The target is the antitoxin VbhA domain-containing protein from Micrococcales.

Target sequence: MTLDDLLQSYAAGAVDRAQLVDELVRWNYAPQARPADELDDLLVDPPGSFADVEHALRQGLIDDALFDEVADRIEAEATA

Starting minibinder sequence: SSKYAKEIFEYAKEFKENGDQKLYNVAYHRAKRYPDSPEGEEKLREILEKVQEIAEIVLKKLENQ

Here is the predicted structure of the unmutated complex.
Amino acid sequence: MTLDDLLQSYAAGAVDRAQLVDELVRWNYAPQARPADELDDLLVDPPGSFADVEHALRQGLIDDALFDEVADRIEAEATA
Amino acid sequence: SSKYAKEIFEYAKEFKENGDQKLYNVAYHRAKRYPDSPEGEEKLREILEKVQEIAEIVLKKLENQ
Repeated sequence: MTLDDLLQSYAAGAVDRAQLVDELVRWNYAPQARPADELDDLLVDPPGSFADVEHALRQGLIDDALFDEVADRIEAEATA
Repeated sequence: SSKYAKEIFEYAKEFKENGDQKLYNVAYHRAKRYPDSPEGEEKLREILEKVQEIAEIVLKKLENQ
């Protein structure tokens, strides 16, 4: 199952919100090539990177609250 | 671009260099979401405060190992 498959499964109602959050928190994301300090980098992020989650947010497949919950849990794990 | 966003990106760079890919992902994409506006600026300042706290905790853990 790819990251895109997971996000589309949520959008189709096959995966509930709590399950999606749990999967996104534990997902092994592909590394992104973009420099941290540039927003207009011409490099394309690889499929399965965290950019796919941001893209889903911009498409409206997930909302800000869901994105923030994933981000908060990732941060909490890193600081535990 | 906001000076707050630039500072957040510097912390994201440090996270990536230290091998914290998920912290990089979160910091980078949180900062990327907000426009250069008064509302966006306030949100970016809040994000920066959180990122600074996280960085201090993570760096302290590294020093204690």

The structures and binding outcomes described here all come from prediction, and none was measured.

Round 1 makes F9E and H29N in the starting design, which is the first template, and the pair is predicted to be harmful. Binder His29, on helix 2, hydrogen-bonds to target Gln32 and Glu54 and lies against Phe50, Ala51 and Glu54. The smaller Asn keeps only the contacts with Phe50 and Glu54, and binder Lys32 loses its salt bridge to Glu54. Binder Phe9 only grazes target Ala36, and Glu there makes no lasting contact. Position 29 is the likelier cause, though it is not changed alone.

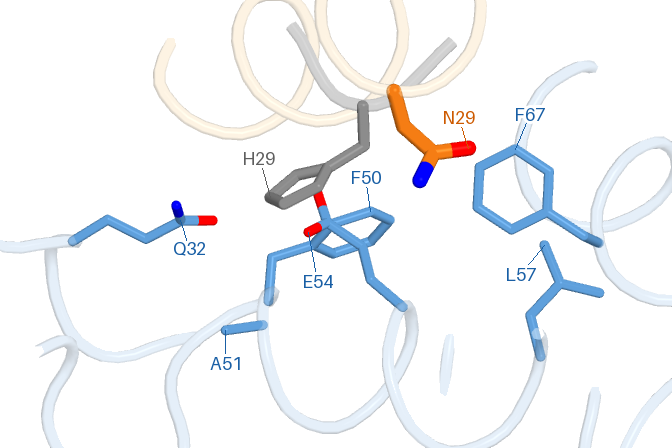
H29N beside target Gln32, Phe50, Ala51, Glu54, Leu57 and Phe67, with the old side chain in gray, the new one in orange and target residues in blue. In every panel, a dashed line is a polar contact in that particular model; the discussion ignores those that don't recur across predictions.

Round 2 combines K32M and I54R, and the predicted effect is strongly negative. In the template, binder Lys32 pairs with target Glu54, while Ile54 on helix 3 rests against target Glu75 and Thr79. Met cannot form a salt bridge, and Arg may be too long for its site. The variant cannot be placed reliably on the target, so its contacts offer no explanation.

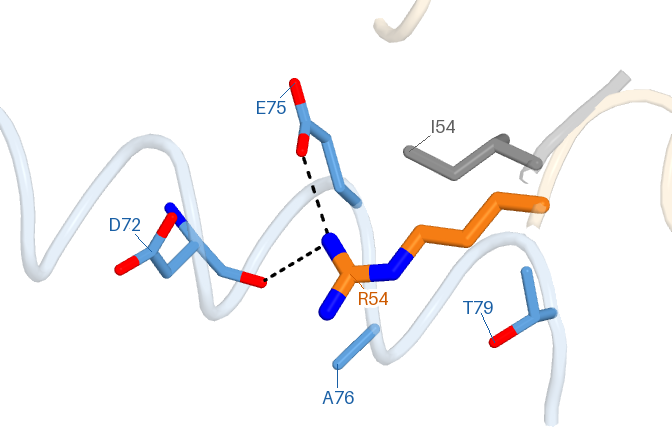
I54R with target Asp72, Glu75, Ala76 and Thr79.

In round 3, I54V is predicted to be harmless. Val reaches target Glu75 and Thr79 just as Ile does, suggesting that the extra carbon contributes little. Like every neutral change here, it is not carried forward.

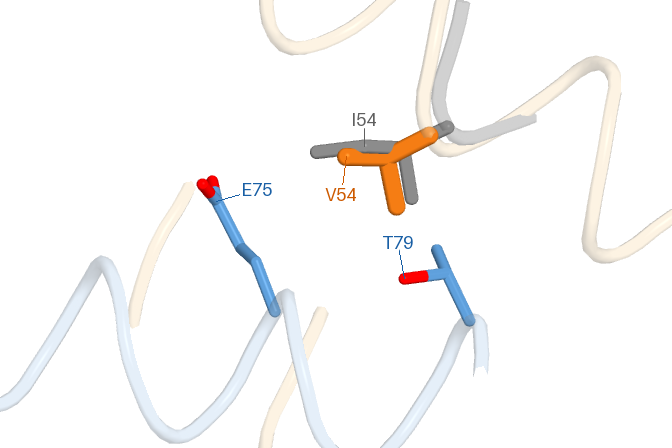
I54V with target Glu75 and Thr79.

Round 4 introduces V58I, and the modelled interaction stays about the same. Binder Val58, on helix 3, merely brushes target Ala78 and Thr79, and Ile forms no persistent contact. The position appears peripheral.

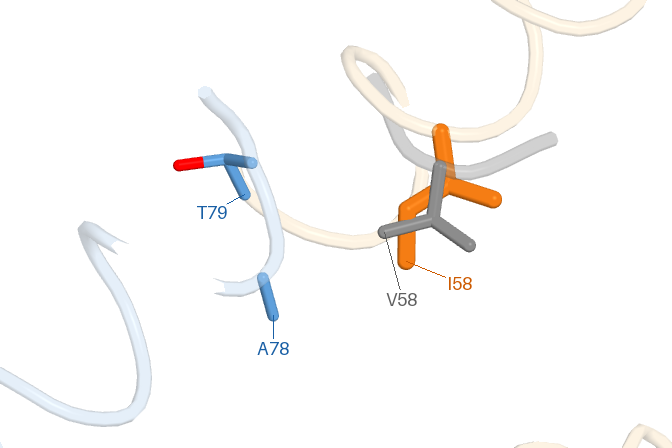
V58I with target Ala78 and Thr79.

With K16S and V26R in round 5, the modelled interaction gets much weaker. Binder Lys16, on helix 1, had hydrogen-bonded to the backbone of target Gln32, and Val26, on helix 2, had nestled against target Ala71, Ile74 and Glu75. A long, charged Arg plausibly fits poorly where a compact hydrophobic residue sat, and Ser may be too short to reach the backbone. No dependable binding arrangement emerges, so both explanations are tentative.

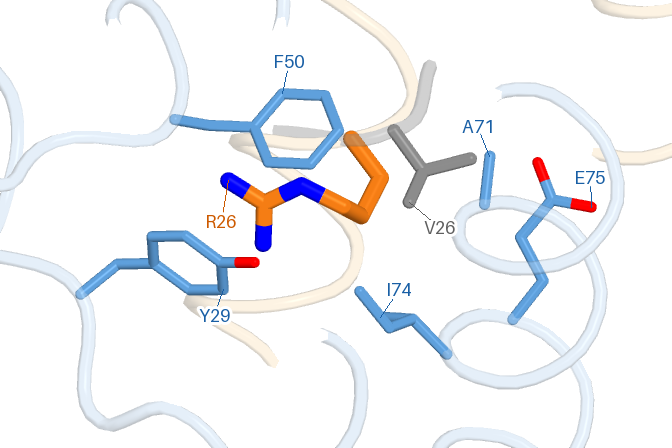
V26R with target Tyr29, Phe50, Ala71, Ile74 and Glu75.

Round 6 pairs K16Y with P35Y and is predicted to be helpful. Where Lys16 bonded only to the backbone of target Gln32, Tyr16 hydrogen-bonds to the backbone of Gln32, Ala33 and Arg34 and lies along Gln32, Arg34 and Pro35. Tyr suits such a loop by offering both a flat ring and polar groups. Binder Lys13 and Tyr24 also settle against target Pro35, and Tyr24 bonds to the Ala36 backbone, although binder Lys32 loses its salt bridge.

Binder position 35, in a loop, has no sustained target contact as either Pro or Tyr. The contacts therefore point to Tyr16, but an indirect contribution from P35Y cannot be excluded. Both changes enter the template.

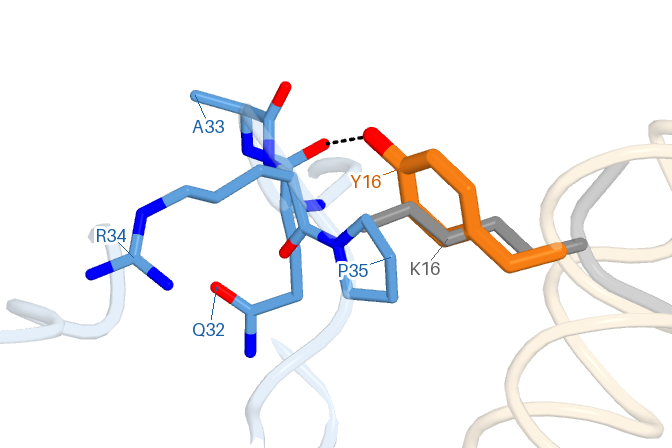
K16Y with target Gln32, Ala33, Arg34 and Pro35.

Round 7 makes H29Y alone, and the predicted effect is positive. In this template, binder His29 touches target Phe50, Ala51 and Glu54 without hydrogen-bonding. Tyr keeps those contacts, extends to Phe67 and hydrogen-bonds to Gln32. Binder Arg30 gains contact with target Ala71, and the salt bridge from binder Lys32 to Glu54 returns. Tyr seems to match a site that has both aromatic walls and a polar partner, and it joins the template.

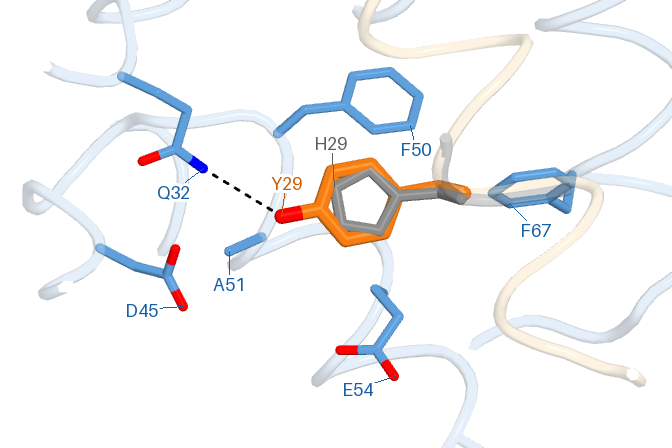
H29Y with target Gln32, Asp45, Phe50, Ala51, Glu54 and Phe67.

In round 8, K50F is predicted to be very harmful. Binder Lys50, on helix 3, forms salt bridges with target Asp72 and Glu75, whereas Phe does not stably engage the target. On helix 2, binder Tyr29 also loses target Phe67, and Arg30 loses Ala71. This acidic patch appears to need a positive partner, which may also help seat the neighbouring helix.

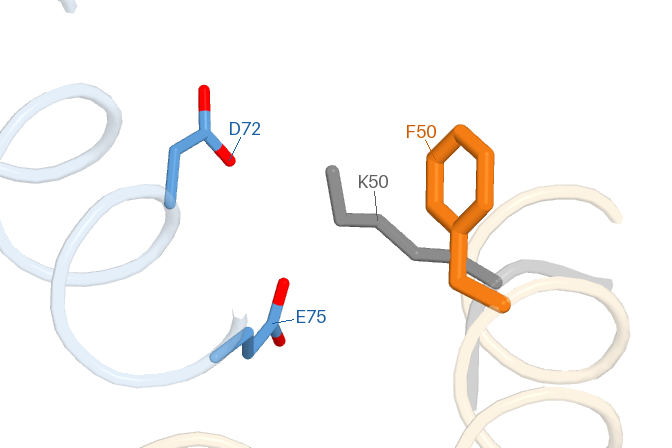
K50F with target Asp72 and Glu75.

Round 9 brings Q21A and Y29F, with a negative predicted effect. Ala21 gives up the contact that binder Gln21 made with target Pro31. Phe29 stays against target Phe50, Ala51 and Glu54 and touches Gln32, but without a hydroxyl it cannot hydrogen-bond there, and it no longer reaches Phe67. Binder Phe9, Lys13 and Tyr16 also lose interactions with the target loop. Either change could be responsible.

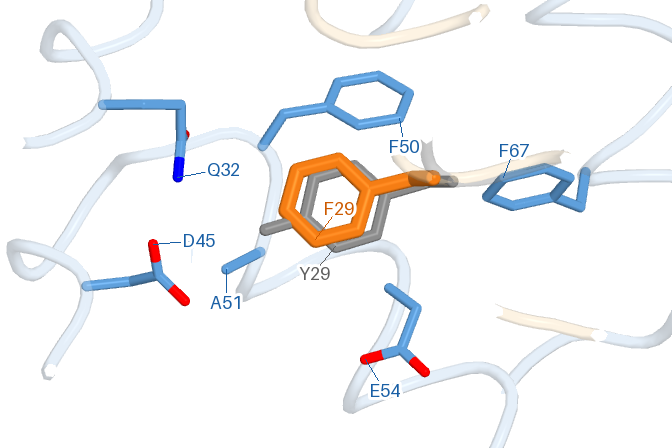
Y29F with target Gln32, Asp45, Phe50, Ala51, Glu54 and Phe67.

Round 10 applies Y29W and K50D, and the modelled interaction weakens sharply. Trp29 keeps target Phe50, Ala51 and Glu54 and adds Asp45, but loses Phe67 and the hydrogen bond to Gln32. Asp50 replaces the salt bridges of binder Lys50 with a negative charge near target Glu75. Binder Arg30 parts from target Asp68 and Ala71, and Lys32 from Glu54. Given round 8, removing Lys50 could account for much of the loss, leaving the effect of Trp uncertain.

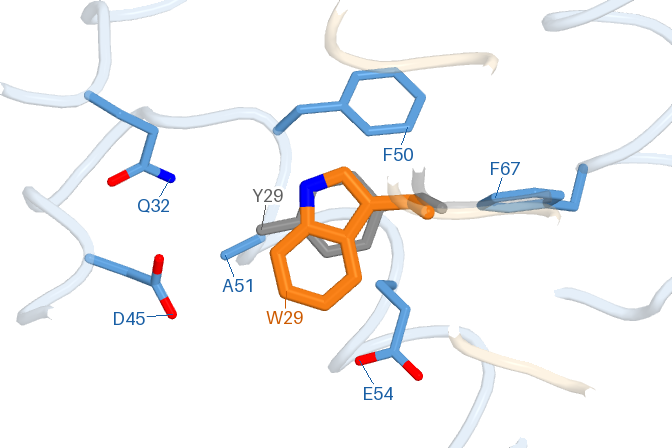
Y29W with target Gln32, Asp45, Phe50, Ala51, Glu54 and Phe67.

R33S, in round 11, is predicted to be harmful. Binder Arg33, on helix 2, lays its chain across target Leu57 and Phe67 and forms salt bridges with Asp64 and Asp68. Ser is uncharged and hardly reaches the hydrophobic pair. Binder Tyr29 loses Phe67, and Lys61 loses its bond to the target Ala80 backbone. New links from binder Tyr29 to target Asp45 and from binder Lys43 to Asp68 apparently do not compensate.

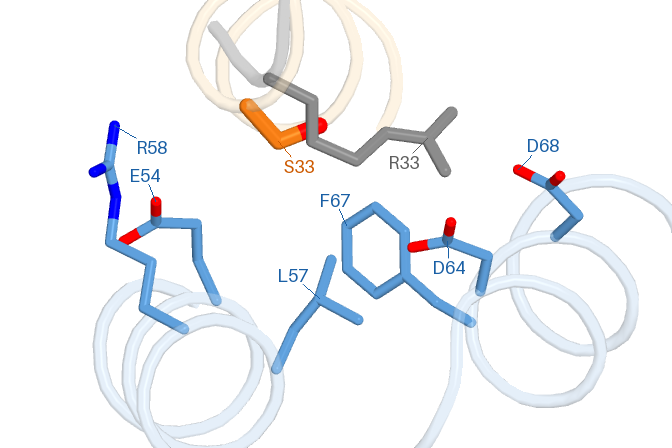
R33S with target Glu54, Leu57, Arg58, Asp64, Phe67 and Asp68.

Round 12 joins F9M with L23N, and the predicted effect is negative. Binder Phe9 touches target Glu38 in this template; Met keeps that contact and adds Ala36 and Leu39, and binder Tyr28 also gains Leu39. On helix 2, however, Leu23 had rested against target Glu75 and Ala78, which Asn only skims, and binder Lys32 loses its salt bridge. The loss of hydrophobic packing at position 23 may outweigh the added loop contacts.

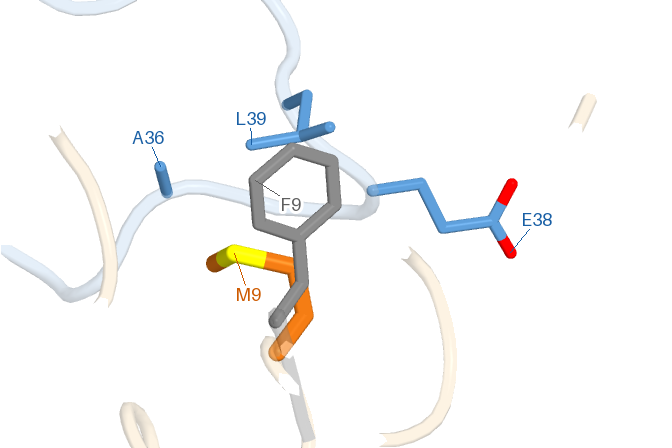
F9M with target Ala36, Glu38 and Leu39.

Round 13 repeats I54V on the current template, and the predicted effect is again neutral. Val preserves the contacts with target Glu75 and Thr79, so the shorter branched side chain still seems sufficient.

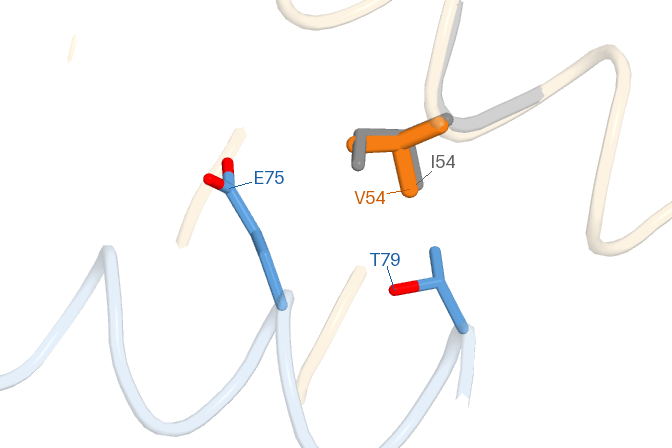
I54V with target Glu75 and Thr79.

In round 14, I57S leaves the modelled interaction essentially unchanged. Binder position 57, on helix 3, touches target Thr79 as either Ile or Ser, suggesting that this contact does not require a large hydrophobic group.

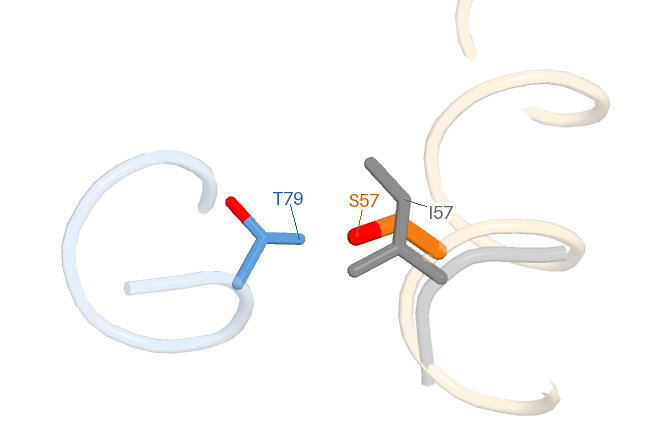
I57S with target Thr79.

Round 15 makes Y16D, and the modelled interaction gets weaker. Asp forms a salt bridge with target Arg34 but surrenders the backbone hydrogen bonds and packing that Tyr16 made from Gln32 to Pro35. Binder Lys13, Gln21 and Tyr24 lose loop interactions too, while Phe9 gains target Leu39 and Gln21 bonds to the backbone of target Tyr29. An exposed charge pair seems a poor substitute for the broad fit of Tyr, which supports a role for K16Y in round 6.

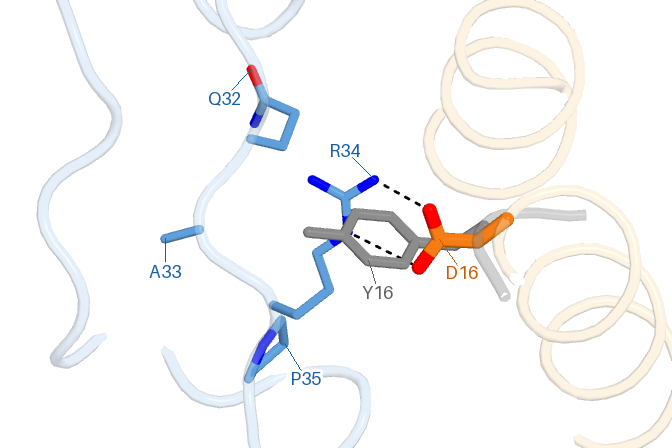
Y16D with target Gln32, Ala33, Arg34 and Pro35.

Round 16 combines R33K and I57Y, which together are predicted to be severely harmful. Lys33 retains the salt bridges to target Asp64 and Asp68 but loses the packing of Arg against Leu57 and Phe67. Tyr57 touches target Thr79, as Ile did. Elsewhere, binder Tyr29 loses target Phe67, Arg30 loses Asp68, and Lys61 loses Ala80. Charge alone may be insufficient at position 33, but the drop exceeds that of R33S, so the bulky Tyr57 may share the blame.

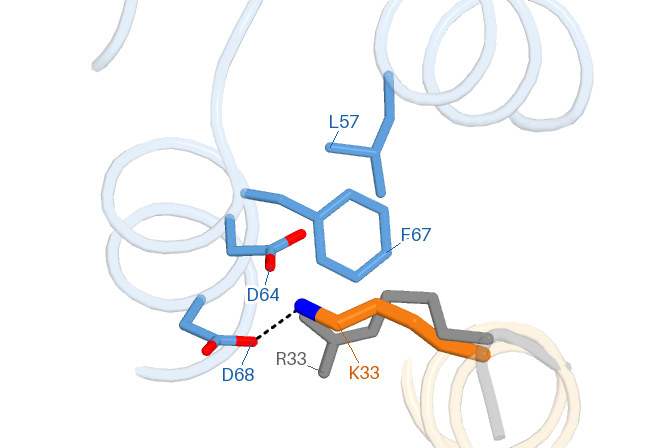
R33K with target Leu57, Asp64, Phe67 and Asp68.

In round 17, I54T is predicted to be harmless. Thr keeps target Thr79 but lets go of Glu75, as does binder Lys50. That particular salt bridge thus appears dispensable while Lys50 remains available to target Asp72.

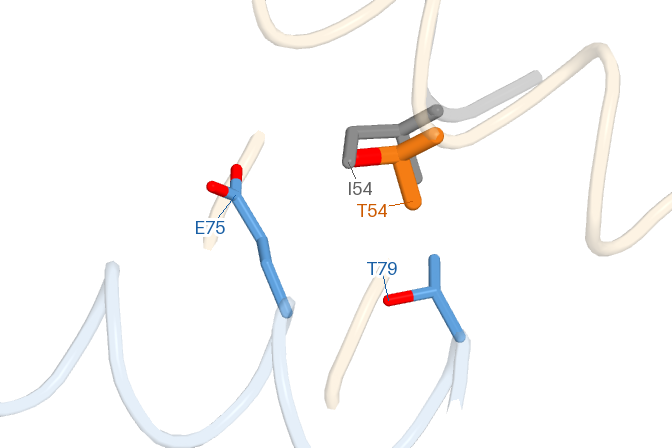
I54T with target Glu75 and Thr79.

F9N, in round 18, has no appreciable predicted effect. Binder position 9, on helix 1, trades contact with target Glu38 for contact with Asp37. This tolerance fits the inference that the partner changes drove the losses in rounds 1 and 12.

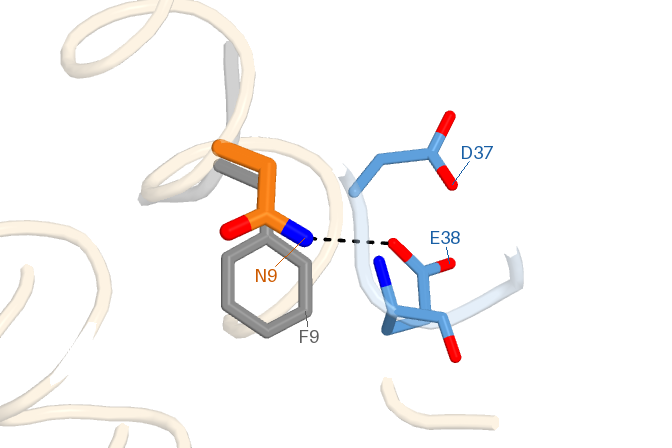
F9N with target Asp37 and Glu38.

Round 19 pairs Y29F with K50E, and the predicted effect is negative. Phe29 keeps target Phe50, Ala51 and Glu54 but again lacks the Gln32 hydrogen bond and the Phe67 contact. Glu50 puts a negative charge beside target Asp72 and Glu75, where Lys had formed salt bridges. Binder Arg30 and Lys32 also lose their pairings with target Asp68 and Glu54. Both changes plausibly contribute, though the contacts do not explain why the loss is smaller than with K50F alone.

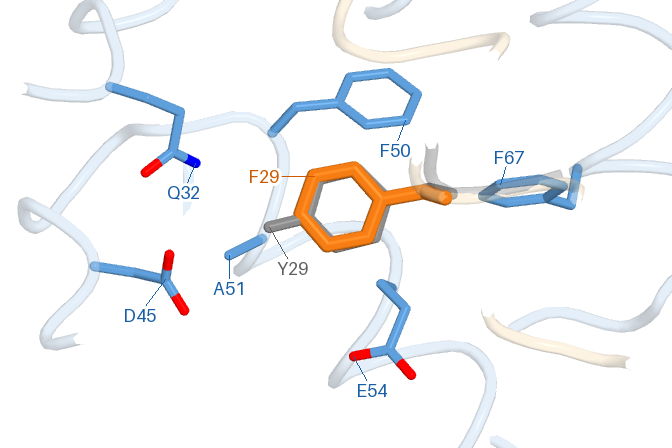
Y29F with target Gln32, Asp45, Phe50, Ala51, Glu54 and Phe67.

The best design overall is the template from round 7, carrying K16Y, H29Y and P35Y. Its modelled interaction is much stronger than that of the starting design, and its interface is predicted with confidence.

Final sequence: SSKYAKEIFEYAKEFYENGDQKLYNVAYYRAKRYYDSPEGEEKLREILEKVQEIAEIVLKKLENQ

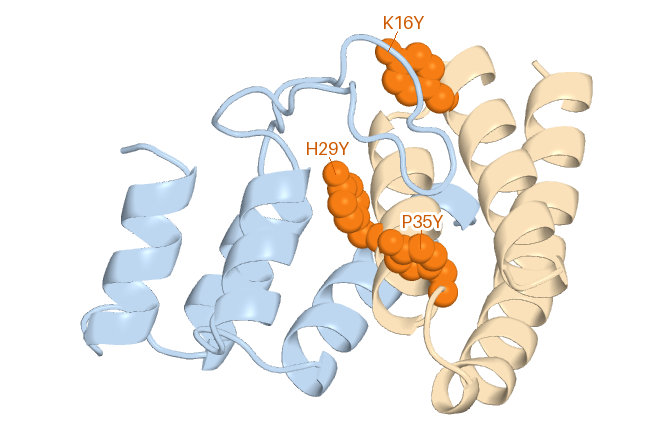
The final complex, with the target in pale blue, the binder in pale orange and side chains that differ from the start as orange spheres.

Against this target, the predictions favor Tyr at binder position 16, to cover and hydrogen-bond to the target loop from Gln32 to Pro35, and Tyr at position 29, to span target Phe50 and Phe67 while bonding to Gln32. They also favor positive side chains facing the acidic target helices: Lys50 toward Asp72 and Glu75, and Arg33 toward Asp64 and Asp68, where it also covers Leu57 and Phe67. Binder Arg30 serves the same acidic surface but is never varied. Hydrophobic Leu23 and Val26 appear worth keeping, although that evidence comes only from paired changes.

There is more latitude at binder position 9, which accepts Asn, at 54 (Val or Thr), at 57 (Ser) and at 58 (Ile). The predictions argue against Phe or an acidic residue at 50, Ser at 33 and Asp at 16. Less certainly, they disfavor Asn, Phe or Trp at 29, Lys at 33, Arg at 26 or 54, and Tyr at 57.